# Side-chain swaps in a minibinder against an M48 family peptidase

A methionine lies on a helix next to an exposed β-strand in the M48 family peptidase of Corynebacterium falsenii, the target of a 65-residue minibinder. The sequence used may cover only one domain of the protein. All structures and binding outcomes here are predictions, untested by experiment.

Target: MNLDTLASQVSRRLGEQVDLDVRLSARRKKTVSVRQEGETYVVLAPKAMSQDHLAELAVDMIERLRKRNGKARGAAAGDNEDLRKRAEFLNRRYLQSKATVGEVVWVTNMTTRWASCTPSTSKIRVSHRLQLVPEYVLDSVLIHELVHTFIPDHGKEFRSWEAKAPDLQRAQGYLEAYRRWGFDRGN

Starting binder: NDEEELEKFLEKFKSAKEMKDFIRKNLPNLDIVVPSKDEEEEIEAYKEIMKENFSEILEILKKLQ

Here is the predicted structure of the unmutated complex.
């Protein structure tokens, strides 16, 4: 078992780099545990477990831990600040600064959509699953939500502004494929 | 001493589900997978996990007072 490769597999599937401390136990026959200690996930697993099986299981277990504690993890200030700066750049670059950029945050509890905008506060929530997608994919999702801050419906005007996103059709194709086959845990 | 207290506490659980629920509620930073269809094997696995974390469990129980 290669621990560096395991950590990379887990981070890729989770959509962010995570710090793993993997400990293999000869005493354990089947039981796997994951404990969060600060920024580190301590994984204790049977010595005989295959790397692919452990990676798959660790992803599921970390996602469950995040659900229990998810609001604190989804609100990590550094990642949200970068996301907000990206939204501000896109507003200036493609939307003529017409959007209102409020709070922009990564969230872990969004399962049926990629992002949402709360019009009354201009708060944008983006699924953490988009953290490892190509930049043009993330940009298209952000622009879509930003247009909601100044266009009230999905009519022709909305689509005109949305179309200013570079590579929009390519991004939409990526998201369709990702939704169908890009997840280990629940297509 | 403490070992006897742990064993006495562990005997209060009536099912694997009850032990799992206790762990989830009181050790929210810990997740466990026991791939066993036998409830007795599952109970023993949860007992082992609780023994590994006894100091943390005891600290939590004391704070509930």
């Amino acid at each position: 078992m290669n621990l560096d490769t395991l950590a990379s597999q887990v981070s890729r599937r989770l959509g962010e780099q995570v710090d793993l401390d993997v400990r293999l136990s000869a005493r354990r026959k089947k039981t796997v545990s994951v404990r969060q200690e600060g920024e580190t996930y301590v994984v204790l697993a049977p010595k005989a477990m295959s790397q692919d099986h452990l990676a798959e299981l660790a992803v599921d277990m970390i996602e469950r831990l995040r659900k229990r504690n998810g609001k604190a993890r989804g609100a990590a200030a550094g990642d949200n600040e970068d996301l907000r700066k990206r939204a501000e750049f896109l507003n200036r670059r493609y939307l003529q600064s017409k959007a209102t950029v409020g709070e922009v945050v990564w969230v872990t509890n969004m399962t049926t959509r990629w992002a949402s905008c709360t019009p009354s506060t201009s708060k944008i929530r983006v699924s953490h699953r988009l953290q490892l997608v190509p930049e043009y994919v993330l940009d298209s999702v952000l622009i879509h939500e930003l247009v909601h801050t100044f266009i009230p419906d999905h009519g022709k005007e909305f689509r005109s502004w949305e179309a200013k996103a570079p590579d929009l059709q390519r991004a939409q194709g990526y998201l369709e494929a990702y939704r169908r086959w890009g997840f280990d845990r629940g297509n | 001493n403490d070992e006897e207290e742990l064993e006495k506490f562990l005997e209060k659980f009536k099912s694997a589900k009850e032990m799992k629920d206790f762990i989830r509620k009181n050790l929210p930073n810990l997740d466990i997978v026991v791939p066993s269809k036998d409830e007795e094997e599952e109970i023993e696995a949860y007992k082992e996990i609780m023994k590994e974390n006894f100091s943390e469990i005891l600290e939590i129980l004391k704070k509930l007072q």

The methionine is target Met61. Binder Asp31 and Val33 both rest against it, while their backbones pair with target Val34 and Val32. Several target arginines flank this pairing. Each mutant is compared with the baseline, the best design up to that point.

## Leu27→Tyr + Glu48→Lys

Binder Leu27, in a loop, grazes target Arg68, and Glu48, on the third helix, forms a salt bridge with target Arg27. Computed binding goes down sharply, and no reliable pose emerges. A lysine facing an arginine may be repelled, although the tyrosine could also contribute.

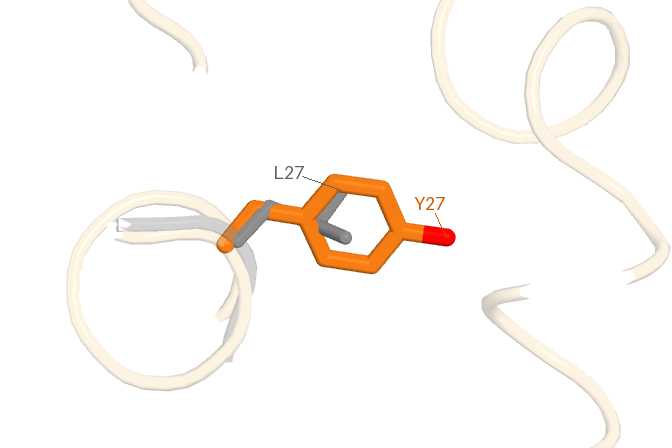
Leu27→Tyr overlaid on the baseline pose, with the old side chain gray and the new one orange; target residues, blue in these close-ups, are too distant to appear. Here and below, any dashes link polar atoms that lie close in one sampled model; a bond that most other predictions lack is treated as absent in the text.

## Asp31→Ala + Pro35→Tyr

Binder Asp31 lies against target Met61 and Leu65 and makes salt bridges to Arg64 and Arg68, while Pro35 touches target Lys30. The predicted effect is neutral. Ala31 loses both bridges but keeps the packing and backbone pairing. Tyr35 adds a backbone hydrogen bond to target Lys30 and reaches Met49 and Leu57. Either the bridges matter little or these gains offset them.

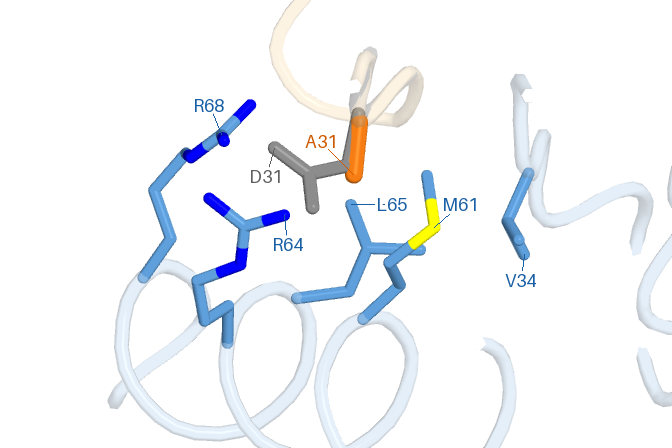
Asp31→Ala with target Val34, Met61, Arg64, Leu65 and Arg68.

## Leu27→Phe + Leu30→Ile + Glu52→Gln

Binder Leu27 brushes target Arg68, Leu30 rests on target Arg35, and Glu52 pairs with target Arg28. The mutant is inferior by the score. Phe27 and Ile30 reproduce the old contacts, but Gln52 offers only a neutral hydrogen bond. The lost charge pair is a plausible cost.

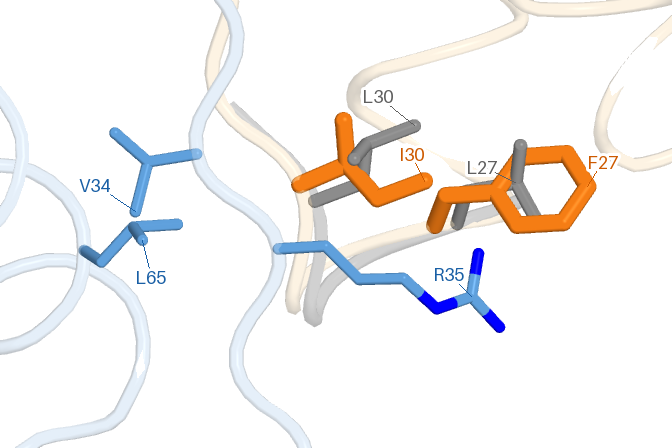
Leu30→Ile and Leu27→Phe near target Val34, Arg35 and Leu65.

## Pro28→Lys + Val34→Ile + Glu52→Ile

The backbone of binder Pro28 hydrogen-bonds to target Asn69, Val34 skims target Thr31, and Glu52 bridges to target Arg28. The combination is computed to be unfavorable. Lys28 adds a backbone bond to target Arg68, Ile34 stays peripheral, and Ile52 settles against target Leu44. The bridges from binder positions 52 and 31 to target Arg28 and Arg68 disappear, possibly outweighing the gains.

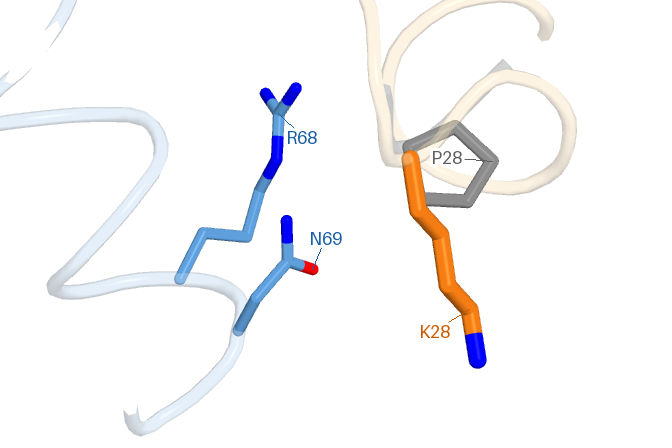
Pro28→Lys beside target Arg68 and Asn69.

## Asn29→Ser + Leu30→Met + Glu52→Met

Binder Asn29 pairs with the backbone of target Gln36 and hydrogen-bonds to Asn69. Leu30 and Glu52 meet target Arg35 and Arg28, respectively. The predicted effect is strongly negative, leaving no dependable pose. Shortening residue 29 while removing the acid at 52 may weaken two anchors at once.

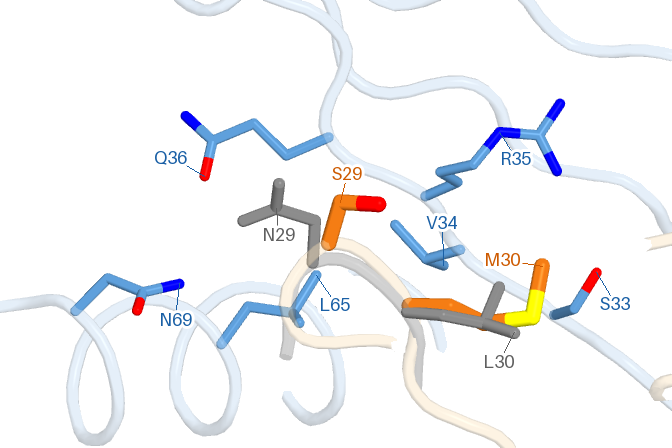
Asn29→Ser and Leu30→Met overlaid on the baseline pose, near target Arg35, Gln36 and Asn69.

## Val33→Ile + Ile49→Thr

Binder Val33 contacts target Leu57 and Met61, and Ile49 lightly touches target Arg28, Thr31 and Ser33. Computed binding goes down. Ile33 keeps its backbone pairing but trades target Leu57 for Arg64, and Thr49 makes no lasting contact. Poorer hydrophobic coverage at either position could be responsible.

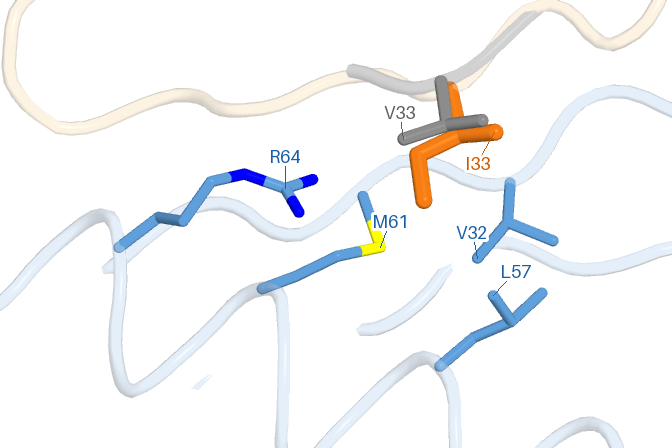
Val33→Ile among target Val32, Leu57, Met61 and Arg64.

## Leu30→Met + Asp31→Glu

Binder Leu30 lies on target Arg35, and Asp31 bridges to target Arg64 and Arg68. The score is essentially unchanged. Both replacements preserve the contacts, with Glu31 also packing against target Arg64. Met30 appears tolerable, so it is unlikely to explain the earlier collapse alone.

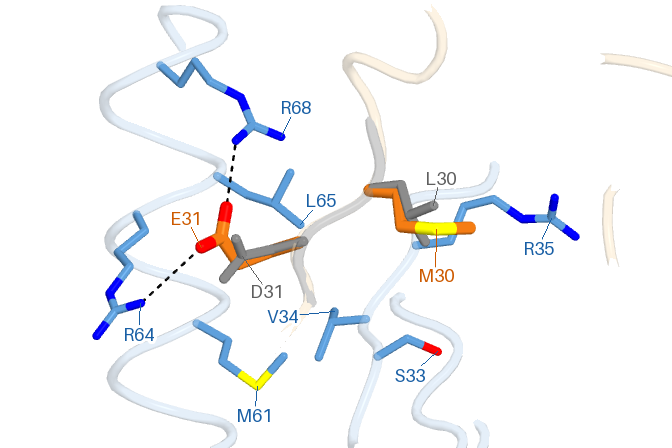
Asp31→Glu and Leu30→Met with target Arg35, Met61, Arg64 and Arg68.

## Asp31→Met + Glu48→Asp

Both binder acids form salt bridges, Asp31 with target Arg64 and Arg68, and Glu48 with target Arg27. Computed binding holds level. Met31 packs against target Met61, Arg64 and Leu65, Asp48 loses steady contact, and binder Ile49 settles on target Thr31. All three bridges seem dispensable here, perhaps because packing compensates.

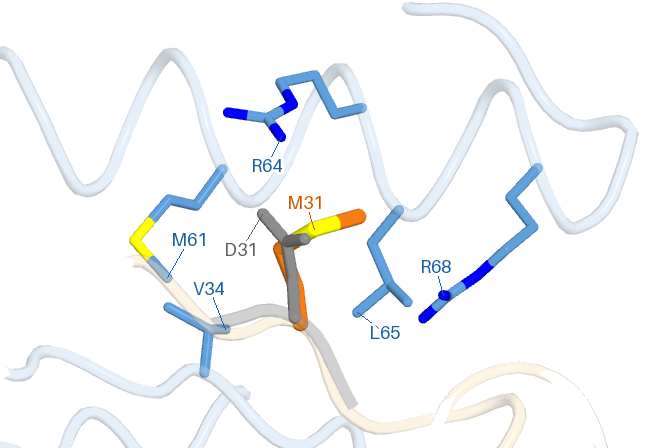
Asp31→Met against target Met61, Arg64, Leu65 and Arg68.

## Glu48→Ala + Ile49→Lys

Binder Glu48 pairs with target Arg27, and Ile49 sits loosely by target Arg28, Thr31 and Ser33. The mutant is far inferior by the score and has no trustworthy pose. Since the Arg27 bridge can be spared, likelier causes are added positive charge near the target's arginines or the loss of hydrophobic Ile49.

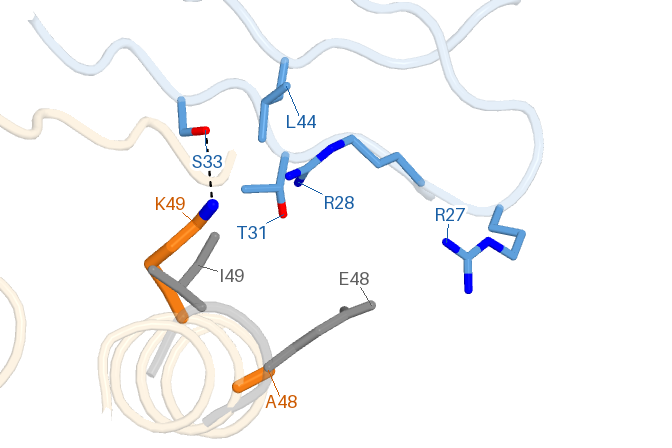
Ile49→Lys and Glu48→Ala near target Arg27, Arg28, Thr31 and Ser33.

## Val33→Trp + Pro35→Lys

Binder Val33 touches target Leu57 and Met61, and Pro35 touches target Lys30. The predicted effect is positive, and this mutant becomes the baseline. Trp33 keeps the strand pairing and spreads across target Thr31, Val32, Met49, His53, Leu57 and Met61. Lys35, unlike proline, has a backbone NH and gains a hydrogen bond to target Lys30. Tyr35 made that bond without a net benefit, which suggests, without proving, that the broad indole ring contributes more.

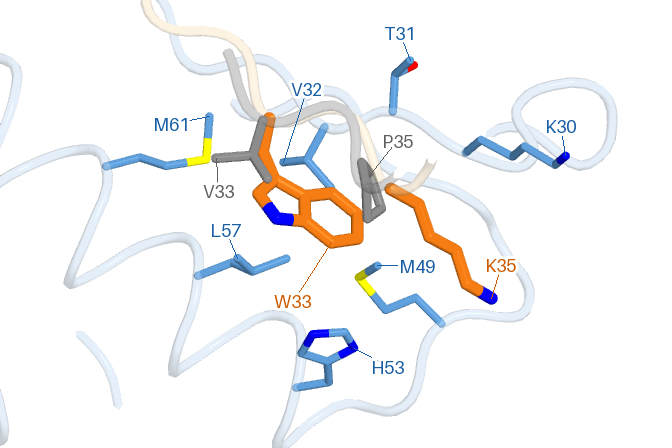
Val33→Trp and Pro35→Lys with target Lys30, Met49, His53, Leu57 and Met61.

## Leu30→Val + Glu52→Lys + Lys63→Leu

Binder Leu30 rests on target Arg35, Glu52 bridges to target Arg28, and Lys63 has no stable partner. Computed binding goes down. Val30 retains its contacts and Leu63 gains none, but the pose shifts and binder Trp33 loses target Thr31. Lys52 now places a positive charge beside target Arg28, a likely source of repulsion.

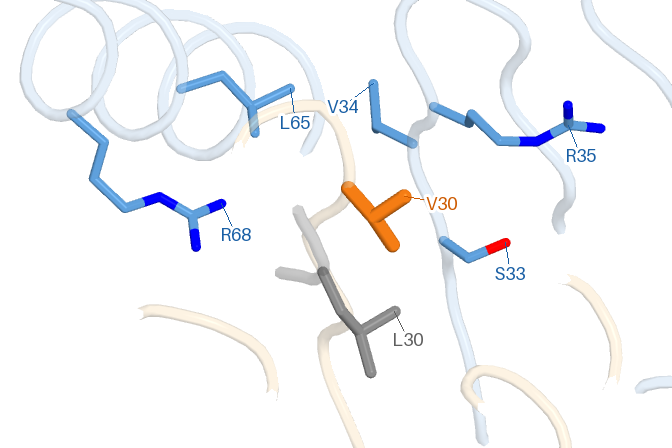
Leu30→Val near target Arg35, Leu65 and Arg68.

## Leu30→Glu + Trp33→Tyr + Val34→Tyr

These binder strand residues contact target Arg35 (Leu30), the patch around Met61 (Trp33) and Thr31 (Val34). The swaps are computed to be highly unfavorable, and the pose becomes uncertain. Changing so much of the short strand may disrupt its fit, but no single swap can be blamed.

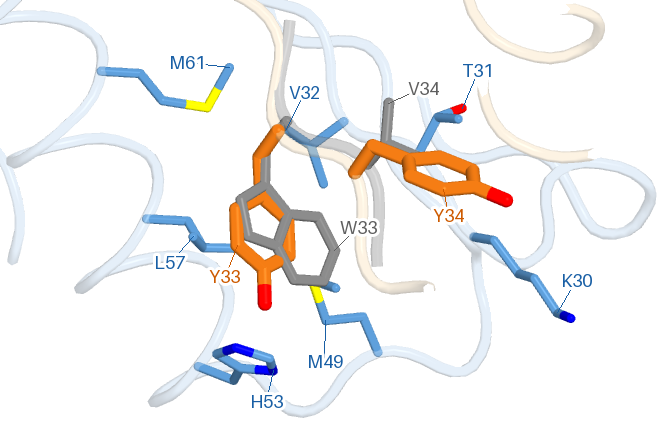
Trp33→Tyr and Val34→Tyr overlaid on the baseline pose, by target Thr31, Met49, His53 and Met61.

## Asp31→Glu + Trp33→Ile + Lys63→Leu

In the baseline, binder Asp31 bridges to target Arg64, Trp33 covers the Met61 patch, and Lys63 is free of the target. The predicted effect is negative. The pose moves, and Ile33 packs only against target Met61. New bridges from binder Glu31 and Glu48 to target Arg68 and Arg27 apparently cannot replace the ring's coverage.

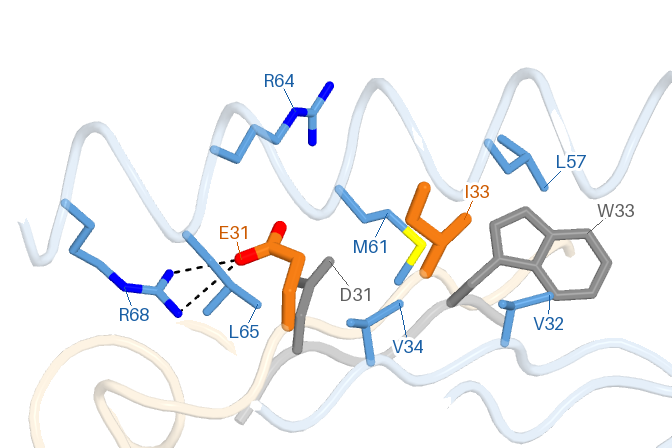
Asp31→Glu and Trp33→Ile with target Leu57, Met61, Arg64 and Arg68.

## Arg24→Trp + Asn29→Ile + Lys63→Ser

Binder Arg24, on the second helix, lies against the like-charged target Arg68. Asn29 pairs with target Gln36, and Lys63 makes no steady contact. By the score, the mutant is inferior. The binder shifts, Trp24 only grazes target Arg68, and Ile29 loses the Gln36 pairing. Binder Leu30 gains a backbone bond to target Val34, while Glu41 loses its bridge to target Lys30. The β-branched isoleucine may disturb the strand's alignment.

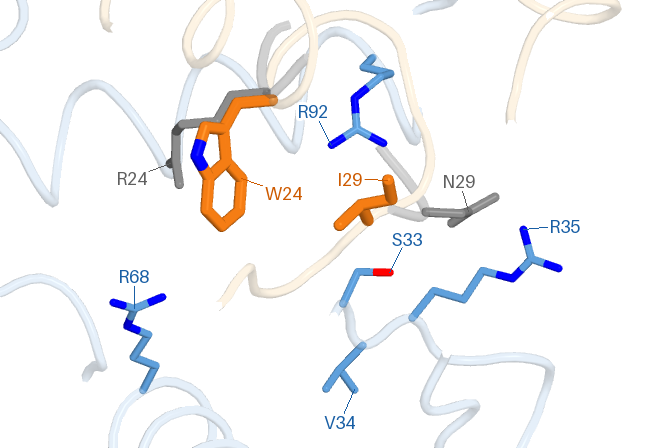
Asn29→Ile and Arg24→Trp near target Ser33, Val34, Arg35 and Arg68.

## Arg24→Tyr + Asn29→Leu + Ser55→Asp

Binder Arg24 abuts target Arg68, Asn29 pairs with target Gln36, and Ser55 lacks a regular partner. Computed binding goes up, making this the new baseline. Tyr24 rests on target Arg68 without the charge conflict, and Leu29 preserves both the pairing and packing with Gln36. Asp55 makes no steady contact. Relieving repulsion while keeping the strand aligned probably helps, though the contributions are not separated.

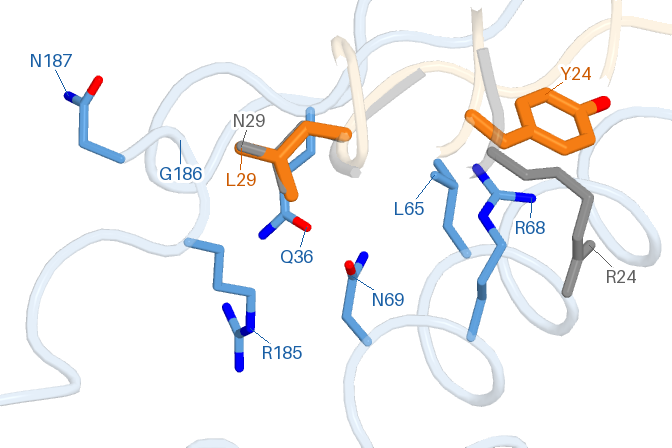
Asn29→Leu and Arg24→Tyr with target Gln36, Leu65, Arg68 and Asn69.

## Asn53→Leu + Leu61→Ile

On the binder's third helix, Asn53 hydrogen-bonds to target Arg35, and Leu61 has no lasting target contact. The mutant is superior by the score and takes over as the baseline. Leu53 only brushes target Arg35, Ile61 remains unengaged, and binder Ile49 now packs against target Thr31. These contacts do not clearly explain the gain.

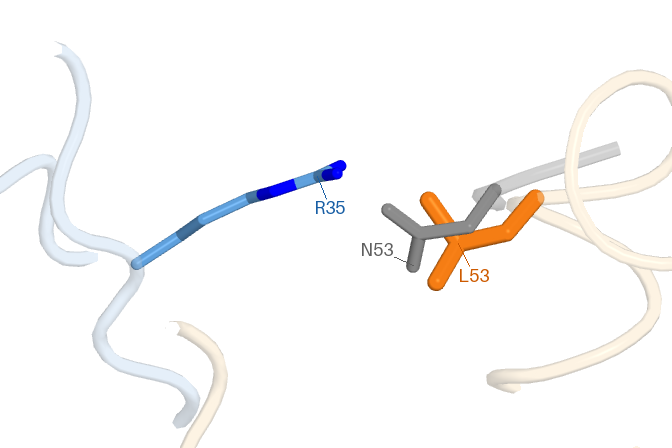
Asn53→Leu beside target Arg35.

## Leu30→Gly + Val34→Asn + Lys35→Met

Binder Leu30 lies on target Arg35, Val34 skims target Lys30 and Thr31, and Lys35 pairs with the backbone of Lys30. Computed binding drops steeply, with no credible pose. Glycine removes the packing side chain, and both glycine and asparagine favor β-structure less than the residues they replace, so the strand may loosen.

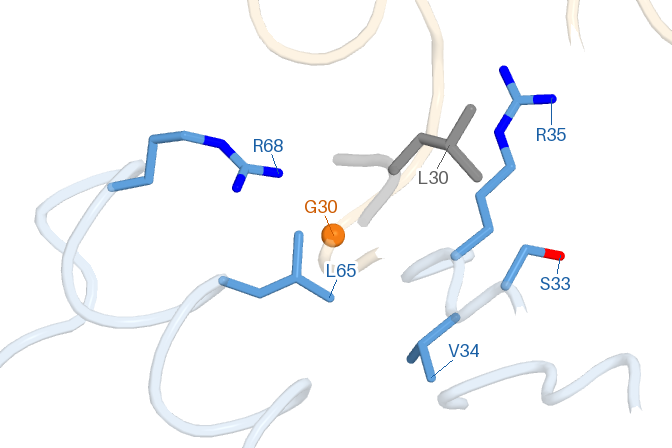
Leu30→Gly overlaid on the baseline pose, near target Arg35, Leu65 and Arg68.

## Tyr24→Phe + Asp31→Asn + Glu41→Asp

Binder Tyr24 rests on target Arg68, Asp31 bridges to target Arg64 and Arg68, and Glu41 bridges to target Lys30. The predicted effect is negligible, so the baseline stays. Phe24 keeps its packing, suggesting that the hydroxyl is unnecessary. Asn31 exchanges its bridges for a hydrogen bond to the backbone of target Met61. Asp41 hardly reaches target Lys30, and binder Trp33 loses target Thr31, at no evident net cost.

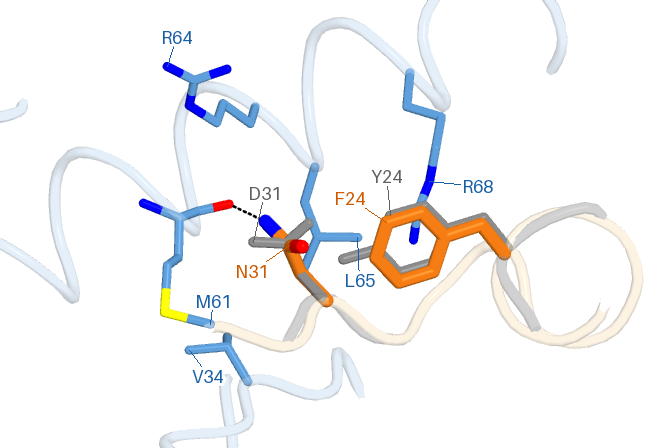
Asp31→Asn and Tyr24→Phe with target Met61, Arg64, Leu65 and Arg68.

## The resulting design

The best design carries Arg24→Tyr + Asn29→Leu + Val33→Trp + Pro35→Lys + Asn53→Leu + Ser55→Asp + Leu61→Ile. It is far superior to the starting binder by the score, and its interface is predicted with confidence.

Final binder: NDEEELEKFLEKFKSAKEMKDFIYKNLPLLDIWVKSKDEEEEIEAYKEIMKELFDEILEIIKKLQ

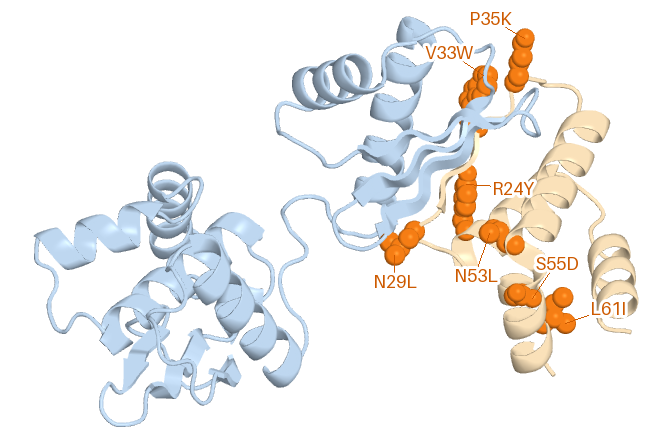
The final complex, with the target pale blue, the binder pale orange and the changed side chains as orange spheres.

## What the predictions favor

The predictions favor a binder whose residues 29, 31, 33 and 35 pair through their backbones with target Gln36, Val34, Val32 and Lys30. Tryptophan at binder position 33 best covers the patch formed by target Met49, His53, Leu57 and Met61. Leucine suits position 29, leucine or methionine suits 30 against target Arg35, and tyrosine or phenylalanine suits 24 against target Arg68. Position 35 seems to benefit from a free backbone NH. Position 31 is permissive despite its salt bridges, accepting alanine, methionine, asparagine or glutamate in mutants with unchanged scores.

On the binder's third helix, the predictions favor isoleucine at 49 by target Thr31 and glutamate at 52 by target Arg28. Every mutant lacking that glutamate scores lower, though each carries other swaps. With the same caveat, the features to avoid are lysine at binder positions 48, 49 or 52, isoleucine at 33, and multiple swaps that strip the hydrophobic side chain from position 30 while also changing 34.